# Fitting a helical minibinder to a bacterial HEPN domain protein

The starting design is a 91-residue minibinder that lays two helices against a bacterial HEPN domain protein. Its first helix presents a long hydrophobic stripe to the target's helices, while the second adds aromatic contacts and salt bridges. All structures and binding effects described here are computed; none is a laboratory measurement.

Target sequence: MQATESALPSDWFAQGDLDLQAAEILLTQDGPLPVVAFHLQQAAEKYLKGFLLSAGWKLRRIHDLEVLILEATARDYDFASFLAPCQRITEYYIETRYPIGIHTSFQ

Starting binder sequence: GLLEFIEDYQRRMHALLKQLLEVFIALKQLLLLIMKRAIAGGGATEEMERAVRAKQREFDELFEEFERDFEENRERTRREFEEVKEEMERQ

A model of the two together, with the target as the first chain:
């Protein structure tokens, strides 16, 4: 499907809620931990995009949580509190995607 | 041995990701409060400000606990993996 991404904040919040629900279900069912981390990151991205759209931001294809948080912080400084948590999850997600250290030995 | 190390690692990572889920639930709640305040603009009430500050404190506590546990687990995993490697090399 060649769908244009929605510009409606409510659509992004709804999709973020699905990602958070997926992460919780996977944790409860002992699902793959890297997939859990992926959904947590996706939820944060979608929530941030939902906020930015509600503040007049023109939808852009940005997937970097740090960039999205900096955009949100420019509009409301309290978003600065989100930076460290999102940097940590991004580091975790990257580490689980590349075959280095523990991952290589784990297999 | 190596199997026990892997099983313990997976158990600890599962617990950490459960904590991280709690952090992100709080993050969502904080984000929604900040958004409600931002949309209100000059009409933001003292109650809205108190709600944001209260949720911010809750979020900070959850995240600080997660950070401590995550870093401790990282160091423990690194140390224990080196021990397993040394044991395997002695065989």
């Amino acid at each position: 499907m060649q769908a244009t991404e929605s510009a409606l904040p409510s659509d992004w919040f709804a999709q973020g809620d699905l990602d958070l629900q997926a992460a919780e279900i996977l944790l409860t069912q002992d699902g793959p931990l890297p997939v859990v981390a992926f959904h947590l990151q996706q939820a944060a991205e979608k929530y941030l995009k939902g906020f930015l759209l509600s503040a007049g931001w023109k939808l852009r294809r940005i997937h970097d949580l740090e960039v999205l948080i900096l955009e949100a912080t420019a509009r409301d400084y309290d978003f600065a509190s989100f930076l460290a948590p999102c940097q940590r999850i991004t580091e975790y997600y990257i580490e689980t995607r590349y075959p280095i250290g523990i991952h290589t030995s784990f297999q | 041995g190596l199997l026990e190390f892997i099983e313990d690692y997976q158990r600890r990572m599962h617990a950490l990701l459960k904590q991280l889920l709690e952090v992100f639930i709080a993050l969502k709640q904080l984000l929604l409060l900040i958004m409600k305040r931002a949309i209100a603009g000059g009409g933001a009430t003292e109650e809205m400000e108190r709600a944001v500050r209260a949720k911010q404190r809750e979020f900070d506590e959850l995240f600080e606990e997660f950070e401590r546990d995550f870093e401790e687990n990282r160091e423990r995993t690194r140390r224990e993996f080196e021990e397993v490697k040394e044991e395997m090399e002695r065989q």

Each variant is built on, and compared with, the best design so far, called the incumbent. Substitutions are always in the binder, and the target's residues are identified as such.

## The two helices at the interface

The first variant puts isoleucine in place of Met35 and lysine in place of Arg74. Met35 rests against target Phe13 and Phe51, while Arg74 forms a salt bridge with target Glu95 but lies near the like charge of target Arg88. The pair is predicted to be helpful and becomes the incumbent.

Ile35 keeps both partners and adds target Tyr47 and Phe79, whereas Lys74 only grazes target Glu95. The binder also shifts, pairing its Lys18 with target Asp30. Fuller packing or reduced repulsion could explain the gain, but neither substitution is tested alone.

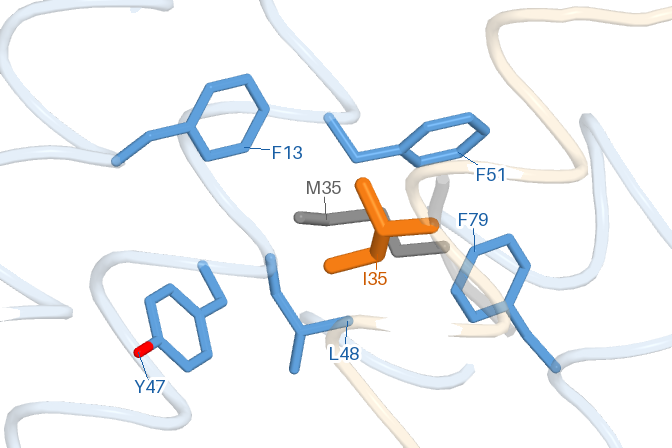
Isoleucine in place of Met35 among target Phe13, Tyr47, Leu48, Phe51 and Phe79, with the old side chain gray, the new orange and target residues blue. Dashes in these pictures mark polar contacts in a single prediction; the description keeps to bonds found in a majority of the models.

## Along the first helix

Next come alanine in place of Ile25, which contacts target Glu24 and Leu40, and valine in place of binder Leu27, which meets target Phe82 and Pro85. This variant scores below the incumbent. In a shifted pose, Ala25 just brushes target Leu20 and Val27 retains only target Phe82. Lost packing at either position, or both, is the likely cause.

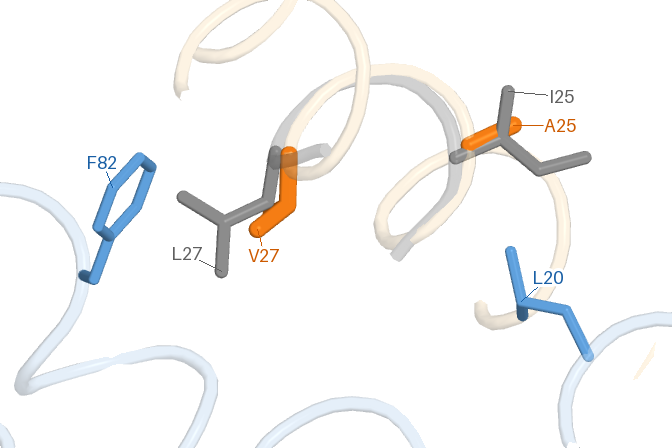
Alanine in place of Ile25 and valine in place of binder Leu27, with target Leu20 and Phe82.

Ile39 leans on target Phe13. Phenylalanine in its place is predicted to diminish binding. The ring finds no lasting partner, and neighbouring Ala38 loses target Phe79. The larger side chain apparently cannot settle where isoleucine does.

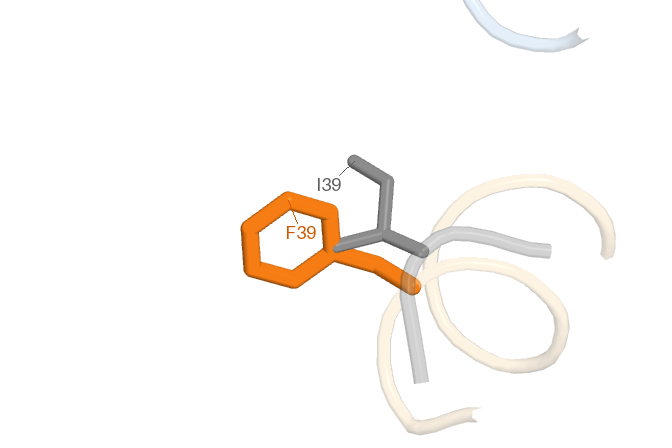
Phenylalanine in place of Ile39 on the binder.

Another variant combines valine in place of Tyr9 with threonine in place of Met13. The original residues touch target Ile102 and Thr96, respectively. Together the substitutions are predicted to be deleterious. The binder moves, bringing Val9 to target Pro99 and Thr13 to target Leu33, and Lys18 loses its salt bridge. Shorter side chains may fail to support the previous arrangement, though their separate effects are unknown.

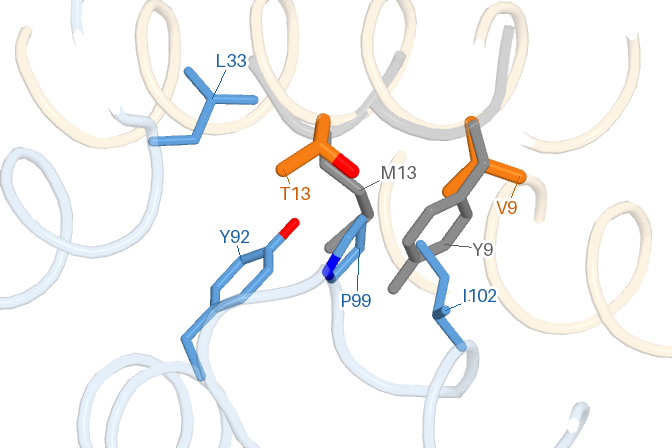
Valine in place of Tyr9 and threonine in place of Met13, with target Leu33, Tyr92, Pro99 and Ile102.

## The central leucines

Leu17 reaches target Leu33, Tyr93, Thr96 and Arg97. With valine in its place, the design scores below the incumbent. Val17 sits against target Leu27, Leu33 and Val36 in an altered pose that lacks the Lys18 salt bridge. Leucine's length probably lets it span two sides of the site, where valine reaches only one.

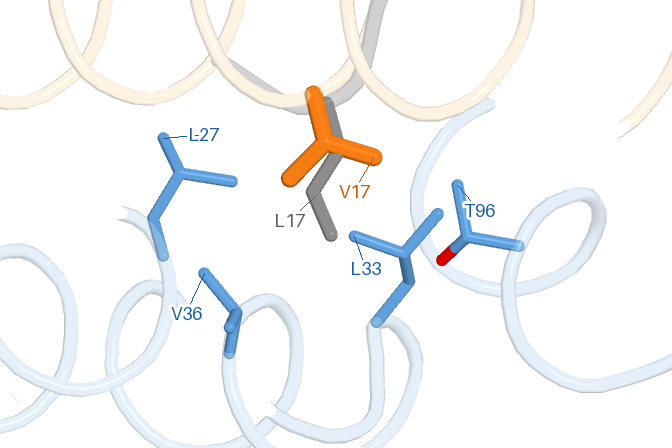
Valine in place of Leu17, with target Leu27, Leu33, Val36 and Thr96.

One helical turn along, Leu21 nestles among target Leu27, Leu33, Val36 and Ala37. Isoleucine in place of Leu21 is predicted to be harmful. Of those partners only target Leu27 remains, and binder Ile25 and Gln29 both lose target Glu24. Since the two amino acids are isomers, shape is the likely issue: isoleucine branches closer to the backbone.

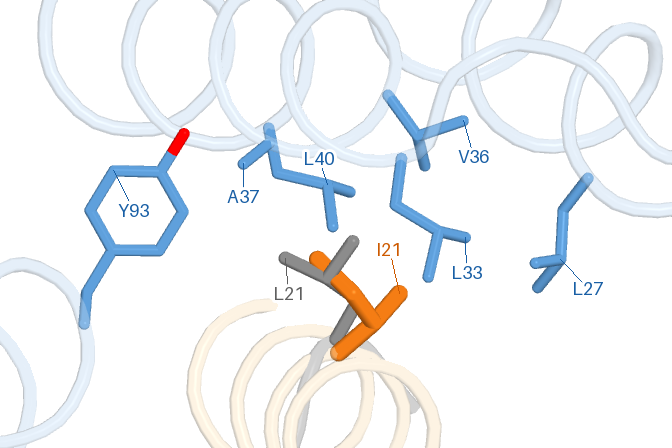
Isoleucine in place of Leu21, with target Leu27, Leu33, Val36, Ala37, Leu40 and Tyr93.

Methionine in place of binder Leu20 changes a residue that lies against target Ile89, Tyr92 and Tyr93. The substitution is predicted to diminish binding. As the binder repositions, Met20 meets target Leu40 and Ile89 but neither tyrosine. A flexible, unbranched chain may fit those rings less snugly.

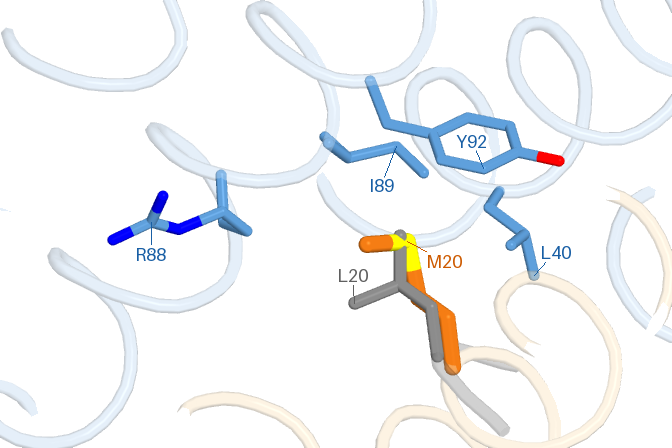
Methionine in place of binder Leu20, with target Leu40, Arg88, Ile89 and Tyr92.

Valine in place of Leu21 revisits the pocket formed by target Leu27, Leu33, Val36 and Ala37. The variant scores below the incumbent. Val21 touches only target Leu33. Alongside the isoleucine result, this suggests that the pocket favors bulk carried farther from the backbone, as in leucine.

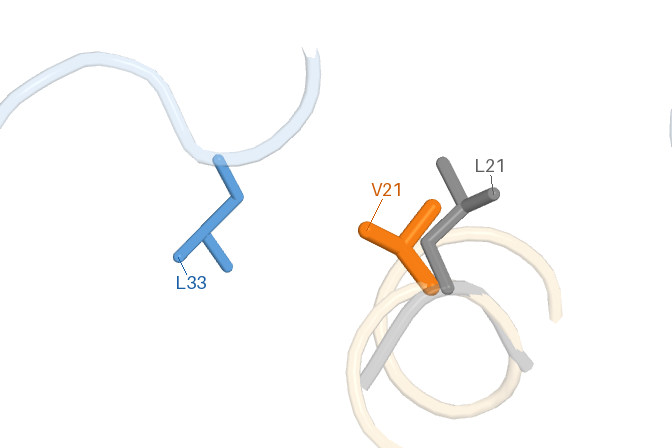
Valine in place of Leu21, beside target Leu33.

## Around the target's Tyr47 and Phe79

Phenylalanine in place of Leu32 arrives together with lysine in place of Ile34. Leu32 contacts target Tyr47, and Ile34 covers target Phe79 and Phe82. The combination is predicted to be harmful.

Phe32 meets target Phe13, while Lys34 forms salt bridges with target Asp76 and Asp78, keeping target Phe79 but losing target Phe82. The pose changes and the Lys18 salt bridge disappears. The new charge pairs seemingly do not repay these losses, although neither substitution can be blamed individually.

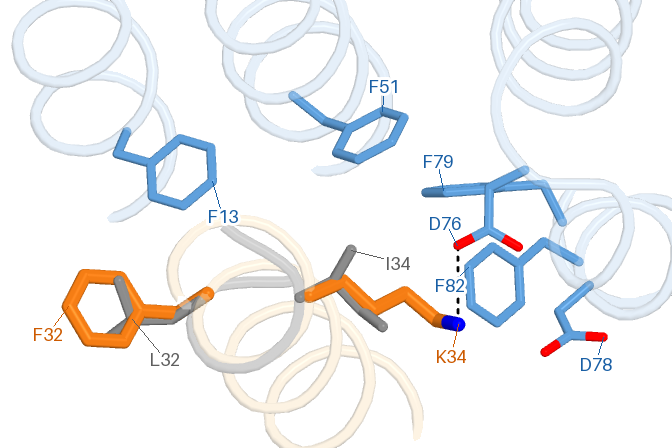
Phenylalanine in place of Leu32 and lysine in place of Ile34, with target Phe13, Phe51, Asp76, Asp78, Phe79 and Phe82.

In the incumbent, Lys28 lies against target Leu40 and Ala44. Alanine in place of Lys28 is predicted to boost binding greatly, and this variant becomes the incumbent, retaining Ile35 and Lys74.

Ala28 only skims target Leu20 and Tyr47, so new contacts do not explain the gain. Lys28 pairs with target Asp17 in the starting design but lacks that salt bridge after the first variant's shift. Removing it plausibly relieves crowding, or spares the cost of stripping water from a charge in hydrophobic surroundings.

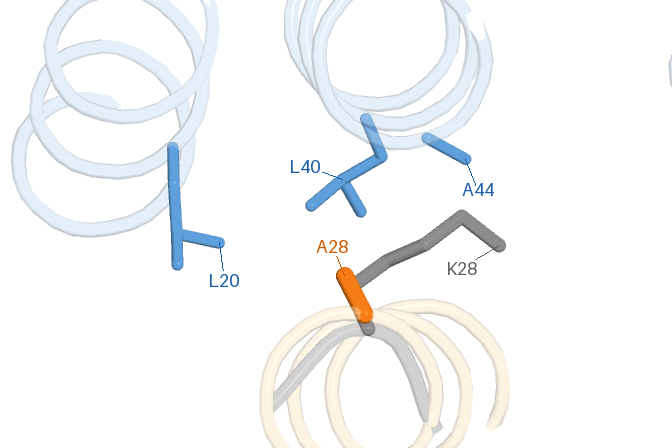
Alanine in place of Lys28, with target Leu20, Leu40 and Ala44.

Valine in place of Ile34 trims one carbon from the side chain facing target Phe79 and Phe82. This is predicted to be neutral, and the incumbent keeps isoleucine. Val34 still reaches both rings, so that carbon appears dispensable.

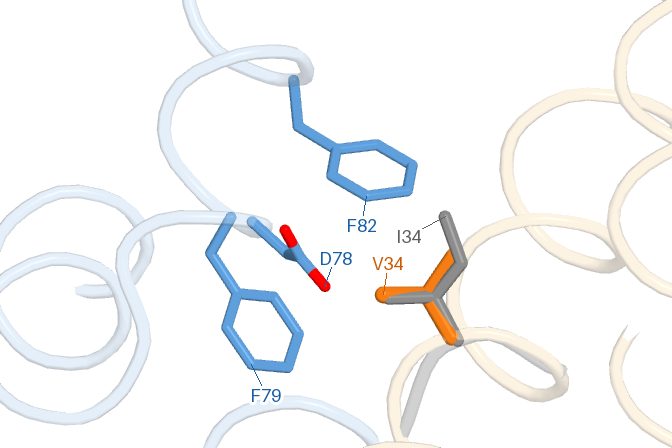
Valine in place of Ile34, with target Asp78, Phe79 and Phe82.

## The middle of the stripe and its outskirts

The next variant carries serine in place of Phe5, which touches target Phe106, and leucine in place of Phe24, which contacts target Leu40, Gln41 and Ile89. It scores below the incumbent. Ser5 has no stable partner, and Leu24 keeps target Leu40 and Ile89 but misses target Gln41. Binder Met13 and Leu17 also lose target Thr96. Removing either ring could be responsible.

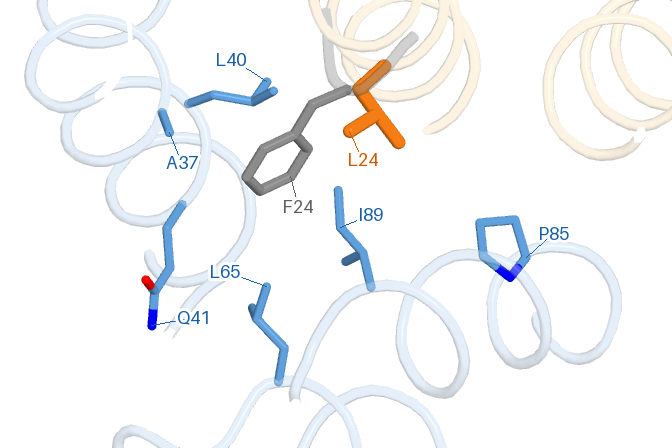
Leucine in place of Phe24, with target Ala37, Leu40, Gln41, Leu65, Pro85 and Ile89.

Leu17 now sits between target Leu33, Tyr93 and Thr96. Glutamate in its place is predicted to be deleterious. The binder shifts, Glu17 meets target Leu33 and Tyr92 without forming a salt bridge, and binder Leu20 loses target Ile89 and Tyr92. Taken with valine, this suggests that position 17 needs both reach and nonpolar character.

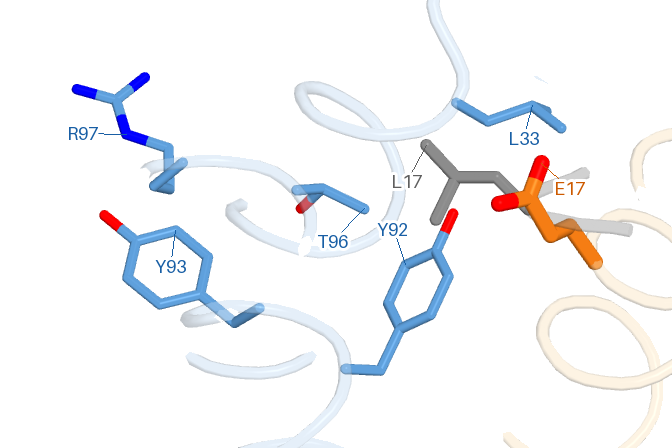
Glutamate in place of Leu17, with target Leu33, Tyr92, Tyr93, Thr96 and Arg97.

Valine in place of Ile25 shortens the residue adjoining target Glu24 and Leu40. The change is predicted to be harmless, though it is not carried forward. Both contacts survive, which probably explains the tolerance. Alanine, in the earlier paired variant, keeps neither.

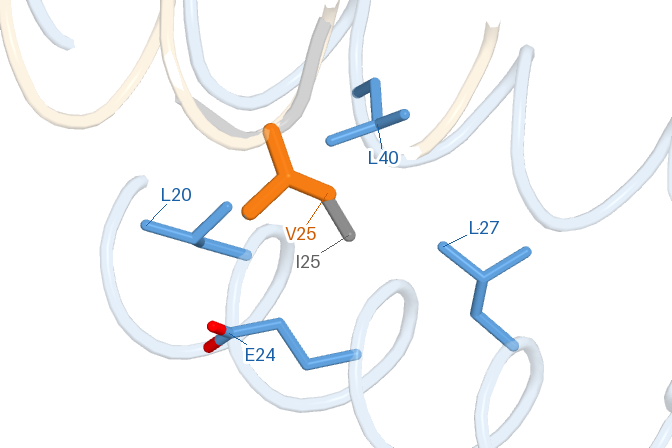
Valine in place of Ile25, with target Leu20, Glu24, Leu27 and Leu40.

Tyrosine in place of Phe24 adds a hydroxyl to the ring lodged against target Leu40, Gln41 and Ile89. This variant scores far below the incumbent. Tyr24 retains target Leu40 and Ile89, but the binder is displaced and Leu17 parts from target Tyr93 and Thr96. The largely hydrophobic pocket probably offers the hydroxyl neither room nor a hydrogen bond.

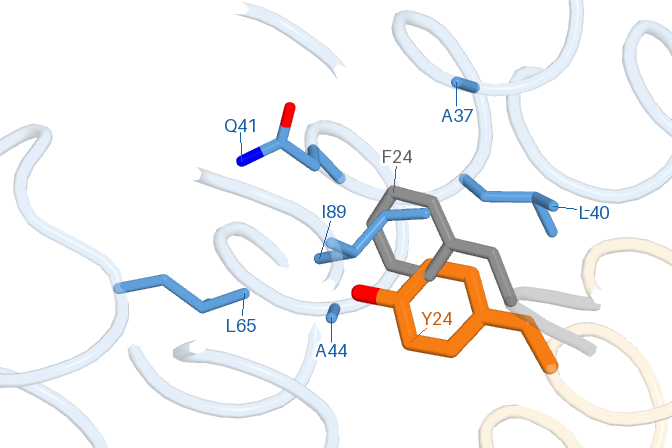
Tyrosine in place of Phe24, with target Ala37, Leu40, Gln41, Ala44, Leu65 and Ile89.

Glycine in place of His14 is paired with tryptophan in place of Phe81, on the second helix. His14 touches target Leu33, and Phe81 touches target Phe106. The variant scores about level with the incumbent, which stays. Gly14 scarcely reaches target Leu33, while Trp81 preserves the aromatic contact. Both positions may be tolerant, or opposing effects may cancel.

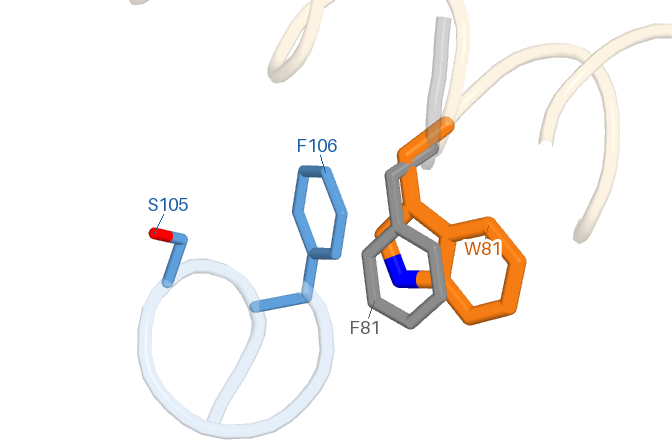
Tryptophan in place of Phe81, with target Ser105 and Phe106.

## The whole interface

The best design has alanine in place of Lys28, isoleucine in place of Met35 and lysine in place of Arg74. It scores far above the starting design, and its interface is predicted with confidence.

Best binder sequence: GLLEFIEDYQRRMHALLKQLLEVFIALAQLLLLIIKRAIAGGGATEEMERAVRAKQREFDELFEEFERDFEENKERTRREFEEVKEEMERQ

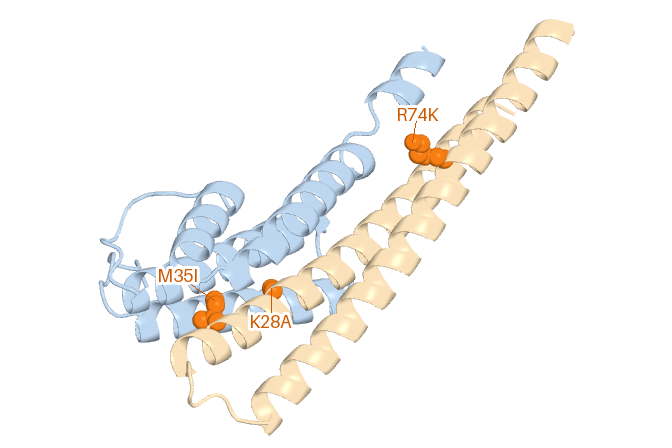
The whole complex, with the target pale blue, the binder pale orange and binder Ala28, Ile35 and Lys74 as orange spheres.

The predictions favor a closely fitted hydrophobic stripe on the binder's first helix. Leucine is preferred at positions 17, 20 and 21, together covering the target's surface from Leu27 and Leu33 across to Tyr92 and Tyr93. Phenylalanine suits position 24, between target Leu40 and Ile89, and small, uncharged alanine is strongly favored over lysine at 28.

Farther along, binder Leu31, Ile35 and Ile39 cover the target's aromatic cluster, although the benefit of Ile35 is seen only together with Lys74. Positions 25 and 34 accept either isoleucine or valine. Around this core, the model pairs binder Lys18, Arg37 and Glu67 with target Asp30, Asp78 and Arg88, respectively.

The predictions argue against branching near the backbone at 17 or 21, negative charge at 17, methionine at 20 and phenylalanine at 39. Most strongly, they favor keeping lysine out of position 28 and a hydroxyl off the ring at position 24.